# Mutating an antibody Fv against plasmid stabilization protein

The target is plasmid stabilization protein: MARVSFTPQAEADLYGIWSSIAADNVAAADGLYRRILHKVELAAAHPGLGAARPELSPTARILVEGRYIVIYEPQPDGVLVVAIVHGMRDVENWLS

The starting Fv, numbered sequentially along each chain, is: VH: QVQLQESGPGLVKPSQTLSLTCSFSGFSVDEPYQLLGWIRQPSGKGLEWLAYILANGQTIYNPSLKSRLTISKDTSKNQVSLKITSVTAADTAVYFCARAYLPEGRYWGQGTLVTVSS VL: DIQMTQSTSSLSASVGDRVTITCRASQRIDDALAWYQQKPGKAVKLLIYYASSLKSGVPSRFSGSGSGTDYTLTISSLQQEDFATYFCQQDYGYPLTFGQGTKLEIK

The two are predicted to dock like this:
């Protein structure tokens, strides 16, 4: 069974995104949360789903949801989400 | 099982501060991805959303009352509280605490009547 | 503020009837609409979220439809326990707002 795991940083990223949107639009916050989780679950079942980004790490991949970028690592039994950032500029900052 | 229980004063005099507390069981007030808060219903009238608080302490208030409202969270007691200052007869209502946890986890307490009267 | 309007405040029906309750938003709300059931002395119960998604454990005779500004709750075959007040709520924007409610009474 494919497994989804989040690093503490990725958990904090997702909640920060959710809470920022929920302060303006609850339905949009919940919708984005569900769409991100759904894509991550698909990636867990198909680890090559996301675009390869070897500049982040040799096995790093990304998923795009709206303006958000989900960074994950394939695992033997699923995926590990390592960060969620807002747009490609923040992906570059994550590399530090 | 998710349970929400309101506690309030029953009767408050005009110009005083109304204080309400909601006790929760089945989940922590610190759960992420939830909004905890208050909705009120004056007798025979419509529902009015008052405030939400998030696990990180961020607050959201109905702008029509925000100068008089304070919502707060007590993690050690697993409670959320609401204060309304300078109450008038217009604040007489049944007060419900509520939880919005993702789209399906929407729960309300049974409500507590607060009457503002001399 | 987004105003939610339920034009019918009271509606009489018999067990077995198909009942529809409507809700109109003052602007588009992108299906950010919930339907609730309220009975005296009982906690308010969620029926429908995101305009058309049925909450787990709610009987399938309840359904939601609509888009944009116009939304409908349908009870396909009314049961004795369905006599209650029903209201819609938008959570597209703050302040969160409710319809005035539609009381469904035994004919």
């Amino acid at each position: 069974m494919a497994r989804v795991s989040f690093t503490p940083q990725a958990e904090a990223d997702l909640y920060g995104i959710w809470s920022s949107i929920a302060a303006d639009n609850v339905a949009a916050a919940d919708g984005l949360y569900r769409r991100i989780l759904h894509k991550v679950e698909l990636a867990a079942a198909h680890p090559g789903l996301g675009a390869a980004r070897p500049e982040l790490s040799p096995t790093a991949r990304i998923l795009v949801e709206g303006r958000y970028i989900v960074i994950y690592e394939p695992q033997p039994d699923g995926v590990l989400v390592v960060a969620i950032v807002h747009g490609m500029r923040d992906v570059e900052n994550w590399l530090s | 099982q998710v349970q929400l229980q309101e506690s309030g004063p029953g009767l408050v005099k005009p110009s005083q501060t109304l204080s309400l507390t909601c006790s929760f069981s089945g989940f922590s007030v610190d759960e992420p991805y939830q909004l905890l808060g208050w909705i009120r219903q004056p007798s025979g009238k419509g529902l009015e959303w008052l405030a939400y608080i998030l696990a990180n302490g961020q607050t959201i208030y109905n702008p029509s009352l925000k100068s008089r409202l304070t919502i707060s969270k007590d993690t050690s007691k697993n409670q959320v509280s609401l204060k309304i200052t300078s109450v008038t007869a217009a604040d007489t209502a049944v007060y419900f605490c509520a939880r919005a946890y993702l789209p399906e986890g929407r729960y309300w307490g049974q409500g507590t009547l607060v009457t503002v009267s001399s | 503020d987004i105003q939610m309007t339920q034009s019918t405040s009271s509606l009489s029906a018999s067990v077995g009837d198909r009942v529809t309750i409507t809700c109109r938003a003052s602007q588009r709300i992108d299906d950010a609409l919930a339907w609730y059931q309220q009975k005296p002395g009982k906690a308010v119960k969620l029926l429908i979220y995101y305009a058309s998604s049925l909450k787990s454990g709610v009987p399938s005779r309840f359904s939601g439809s609509g888009s944009g500004t116009d939304y409908t709750l349908t009870i396909s075959s009314l049961q004795q326990e369905d006599f209650a007040t029903y209201f819609c709520q938008q959570d597209y924007g703050y302040p969160l707002t409710f319809g005035q409610g539609t009381k469904l009474e035994i004919k």

All structures and binding changes here are computed predictions rather than measurements.

1. VH P32, in CDR-H1, rests against target Y15, so what does P32R do? It is predicted to strengthen binding and becomes the baseline. Arginine keeps the Y15 contact and forms a salt bridge with target E11. The charge pair may help, but the gain could also come from removing proline's constraint on the backbone.

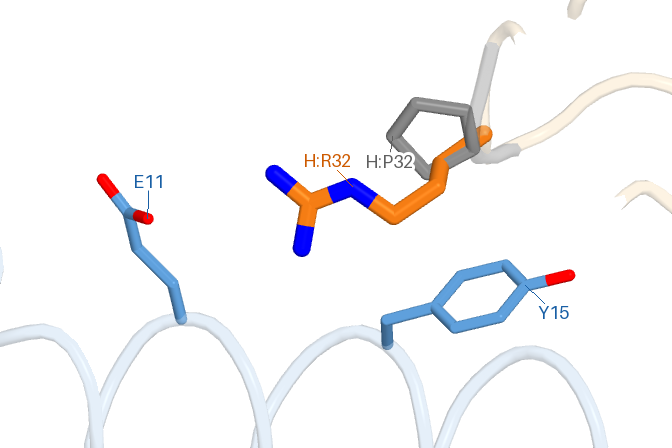
VH P32R beside target E11 and Y15, with the old side chain gray, the new one orange and target residues blue. Only one of the repeated predictions is pictured each time, with dashes for its possible hydrogen bonds; only those that persist from model to model count as bonds in the text.

2. What happens when G93K puts a positive charge on VL G93, which grazes target D24 from CDR-L3? The modelled interaction gets weaker, so glycine stays. Lysine still only brushes D24, although VL Y50 gains contact with target A27. The loop may lose glycine's flexibility without earning a salt bridge.

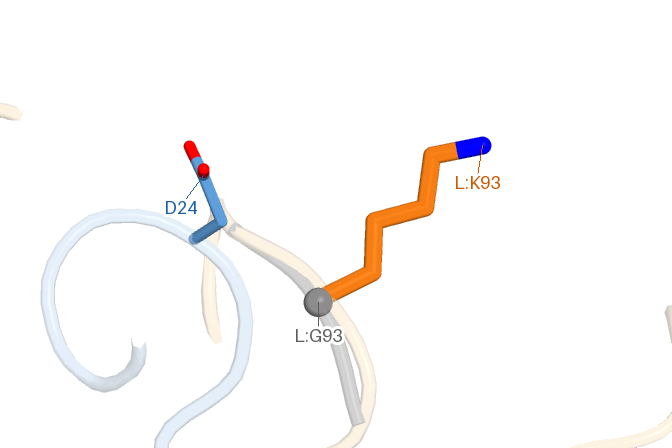
VL G93K with target D24.

3. VH A55, in CDR-H2, just reaches target Y15. How does the much larger side chain of A55W fare? Predicted binding is sharply reduced, and the mutation is dropped. No reliable bound arrangement emerges, so crowding of the target helix by the indole ring is only a possible explanation.

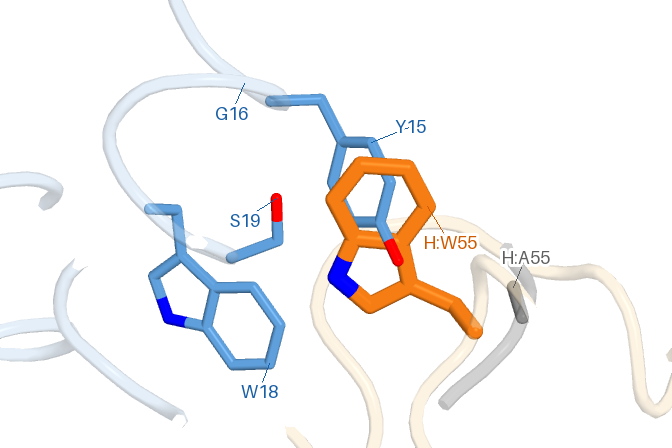
VH A55W laid onto the earlier design's pose, with target Y15, G16, W18 and S19.

4. In CDR-H3, VH P103 lies against target D30 and R34. What follows from P103V? Predicted binding is essentially unchanged, and the baseline keeps proline. Valine loses R34 but touches D30 and hydrogen-bonds to it through its backbone, while VL Y50 gains a bond to the backbone of target A27. These changes may cancel out.

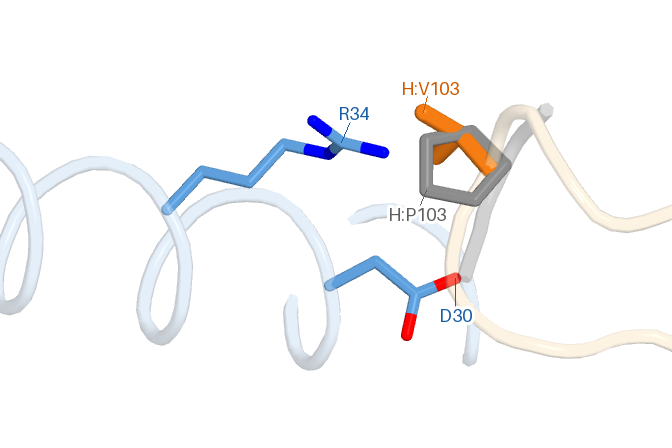
VH P103V with target D30 and R34.

5. VH L54, in CDR-H2, contacts target W18 and S19. What does swapping isomers with L54I do? It is expected to reduce affinity, so leucine remains. Isoleucine keeps W18 but loses S19, and nearby VH N56 loses contact with target Y15. Branching closer to the backbone probably fits this helix face less well.

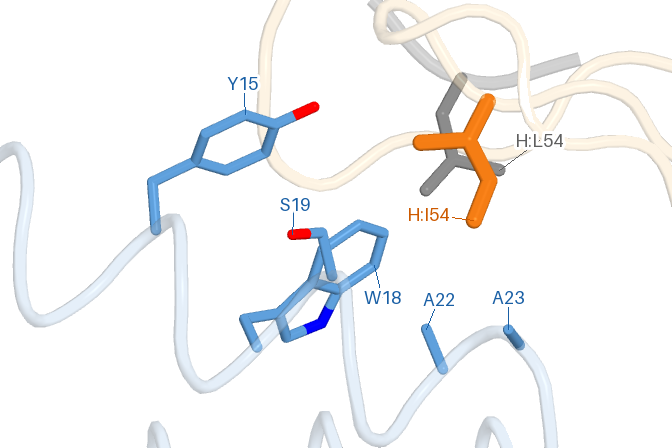
VH L54I with target Y15, W18, S19, A22 and A23.

6. VL D91, in CDR-L3, touches target V26 and shares a backbone-to-backbone hydrogen bond with target A27. What if D91A trims its side chain? The modelled interaction gets much weaker, and aspartate stays. The complex can no longer be placed with confidence. Alanine could make the same backbone bond, so aspartate may matter through its packing or by shaping the loop.

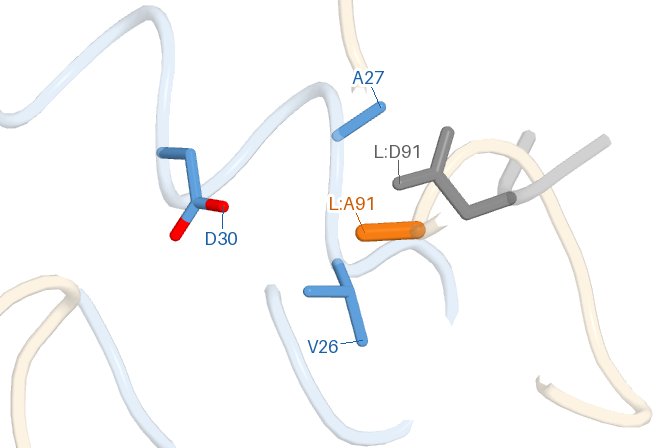
VL D91A with target V26, A27 and D30.

7. How does L35V affect VH L35, which meets target W18 from CDR-H1? It is predicted to impair binding severely and is set aside. The prediction settles on no dependable complex. Valine is also hydrophobic, but with one carbon fewer it may fall short of the tryptophan.

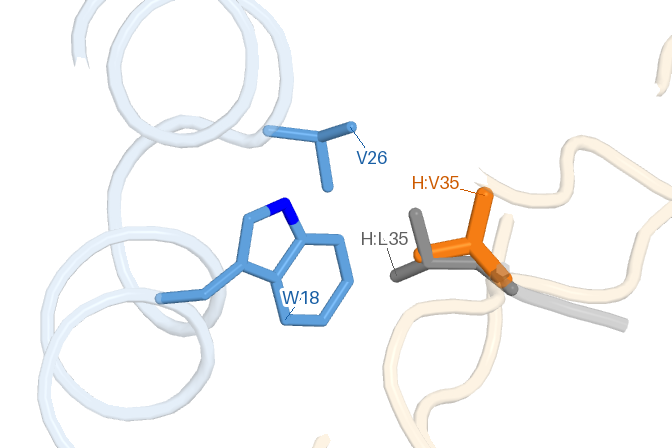
VH L35V with target W18 and V26.

8. VH I60, in CDR-H2, only skims target A22 and A23 in the baseline. What comes of shortening it with I60V? Predicted binding is greatly reduced, so isoleucine is retained. The variant's placement is uncertain, and such light original contacts do not explain so large a loss.

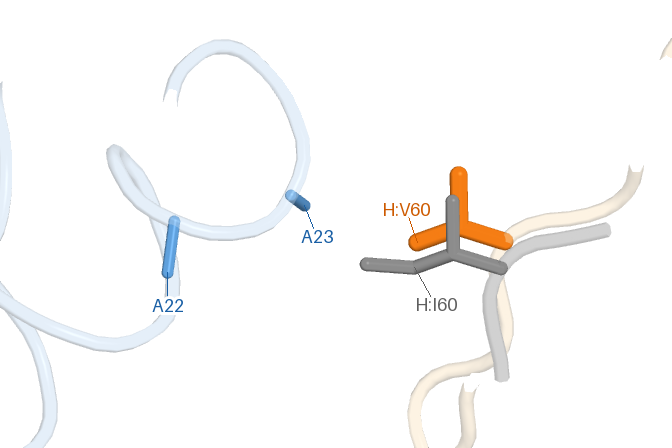
VH I60V with target A22 and A23.

9. VH Y33, in CDR-H1, nestles among target L14, Y15, W18 and Y33 and hydrogen-bonds to the Y15 backbone. What does Y33T, which keeps a hydroxyl but no ring, do? It is predicted to weaken binding greatly and is discarded. No trustworthy pose results. Threonine is probably too short to fill the site or reach that backbone.

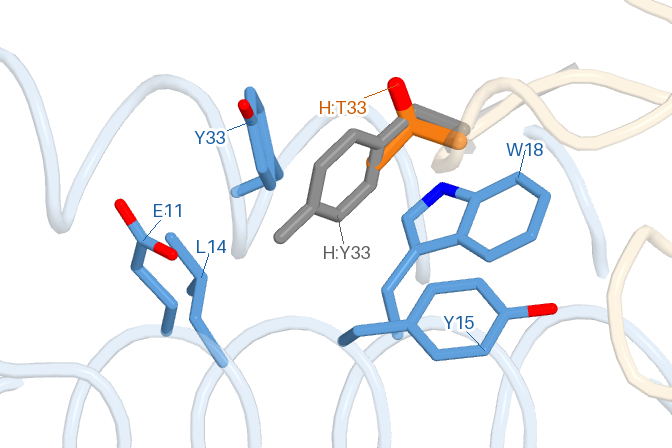
VH Y33T with target E11, L14, Y15, W18 and Y33.

10. Back at VH L54, against target W18 and S19, what does the aromatic ring of L54Y bring? The modelled interaction gets far weaker, leaving the baseline as it is. The new contacts cannot be read reliably. Since isoleucine also falls short, the site seems to favor leucine's particular size and shape.

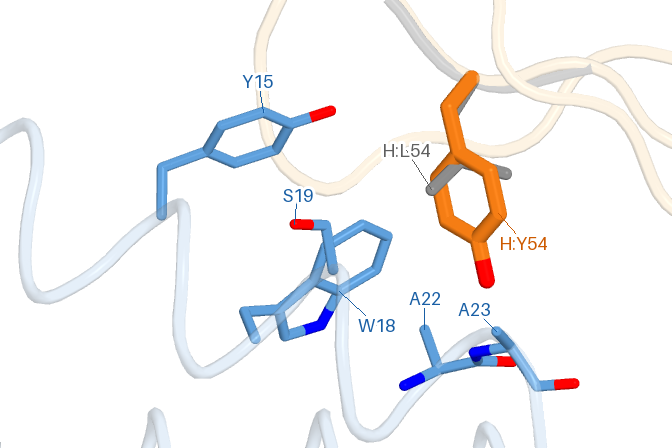
VH L54Y laid onto the earlier design's pose, with target Y15, W18, S19, A22 and A23.

11. VH Y33 has largely hydrophobic neighbors in target L14, Y15, W18 and Y33, so how does the nonpolar Y33V fare? It is expected to reduce affinity sharply, and tyrosine stays. With no credible complex to inspect, the likely reason is that valine supplies neither the ring's broad surface nor its hydrogen bond.

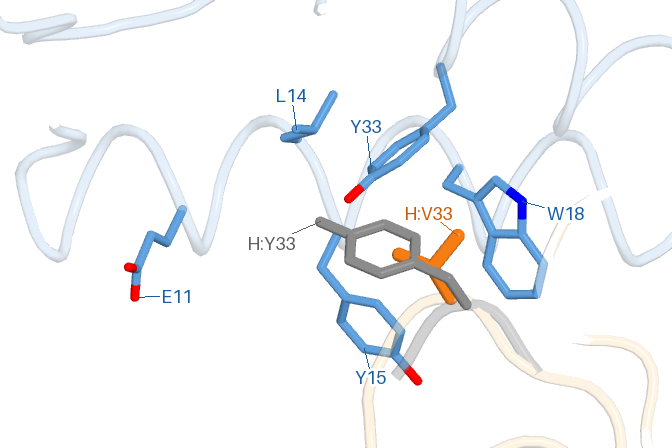
VH Y33V with target E11, L14, Y15, W18 and Y33.

12. VL Y92, in CDR-L3, hydrogen-bonds to target N25 through its backbone. What is the effect of Y92N? Predicted binding is improved, and the mutation joins VH P32R in the baseline. Asparagine preserves the backbone bond and adds a side-chain bond to N25. A compact amide probably suits this polar loop residue better than a bulky ring does.

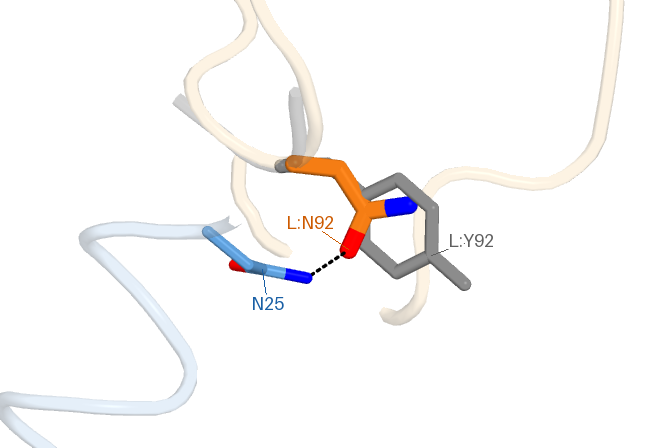
VL Y92N with target N25.

13. VL Y50, in CDR-L2, now hydrogen-bonds to the backbones of target A27 and G31. Where does Y50H lead? Predicted binding stays about the same, and tyrosine is kept. Histidine makes no persistent contact with the target, which suggests that those bonds add little overall, perhaps because water can replace them.

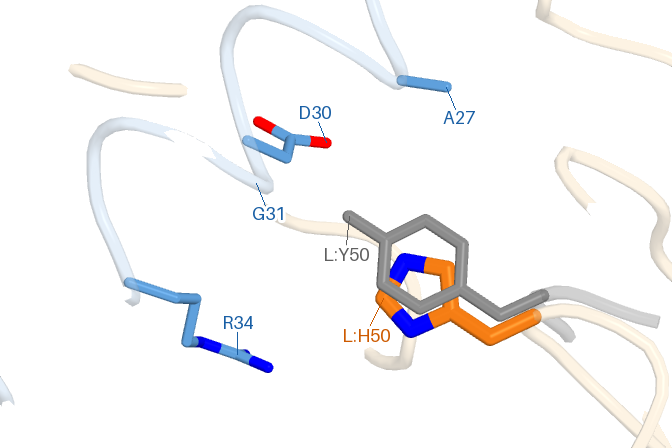
VL Y50H with target A27, D30, G31 and R34.

14. What if Y33E places a charge where VH Y33 meets target L14, Y15, W18 and Y33? This design is predicted to impair binding heavily and is not carried forward. Its bound geometry is unresolved. As with threonine and valine, losing the ring is the likely cause, and a carboxylate near target E11 may add repulsion.

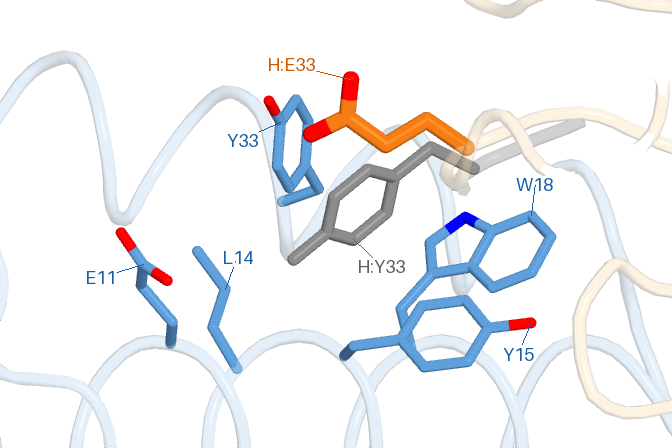
VH Y33E laid onto the earlier design's pose, with target E11, L14, Y15, W18 and Y33.

15. In the current baseline, VH R32 leans on target Y15 without its earlier salt bridge. What does R32T do? The modelled interaction is about as strong as before, so arginine remains. Threonine also contacts Y15. This suggests that the gain from P32R owes more to replacing proline than to adding charge.

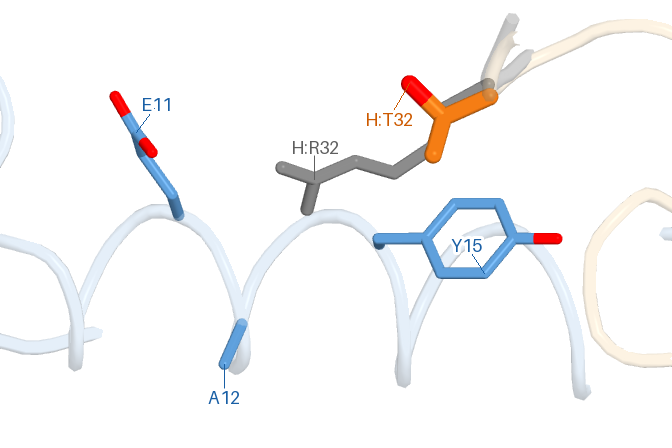
VH R32T with target E11, A12 and Y15.

16. VH A100, in CDR-H3, has no consistent contact with the target. What happens with A100R? It is expected to enhance affinity and enters the baseline. Arginine lies against target V26 and forms a salt bridge with target D30. Its length probably spans a gap that alanine cannot, pairing its hydrocarbon stem with valine and its charged tip with aspartate.

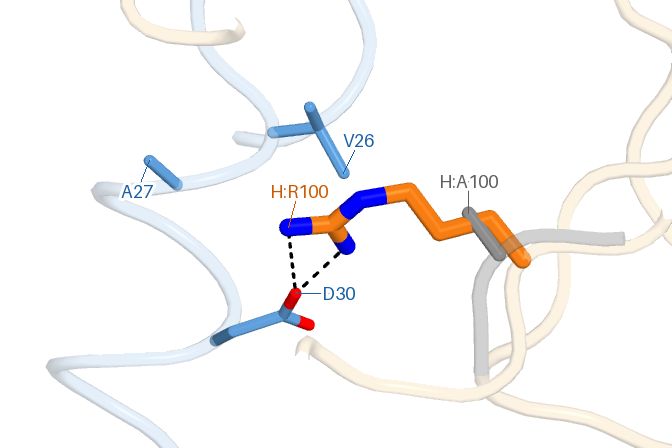
VH A100R with target V26, A27 and D30.

The best design combines VH P32R/A100R with VL Y92N. Its interface is confidently modelled, and its predicted binding is greatly improved over the start.

Its sequence is: VH: QVQLQESGPGLVKPSQTLSLTCSFSGFSVDERYQLLGWIRQPSGKGLEWLAYILANGQTIYNPSLKSRLTISKDTSKNQVSLKITSVTAADTAVYFCARRYLPEGRYWGQGTLVTVSS VL: DIQMTQSTSSLSASVGDRVTITCRASQRIDDALAWYQQKPGKAVKLLIYYASSLKSGVPSRFSGSGSGTDYTLTISSLQQEDFATYFCQQDNGYPLTFGQGTKLEIK

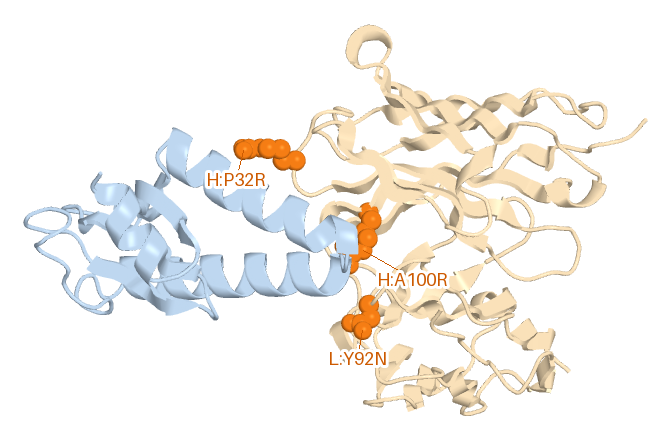
The whole final complex, with the target pale blue, the binder pale orange and side chains that differ from the start as orange spheres.

What does this target want from a binder? The predictions favor close hydrophobic packing around target Y15 and W18. That means tyrosine at VH 33, with its broad ring and hydrogen-bonding tip, and leucines at VH 35 and 54. Along target A22 to A27, they favor keeping VH I60 and VL D91, although the contacts do not fully explain why. VL Y94 also binds along this stretch in the model, but its importance is untested.

The predictions also favor polar side chains that reach a specific partner: asparagine at VL 92 for target N25, and arginine at VH 100 for target D30. VH 32 accepts arginine or threonine, VH 103 proline or valine, and VL 50 tyrosine or histidine.

They argue against removing the ring of VH Y33, shortening VH L35, VH I60 or VL D91, reshaping VH L54, and putting tryptophan at VH 55 or lysine at VL 93. Even a conservative swap can be costly in the model, and an opposite charge nearby does not guarantee a salt bridge.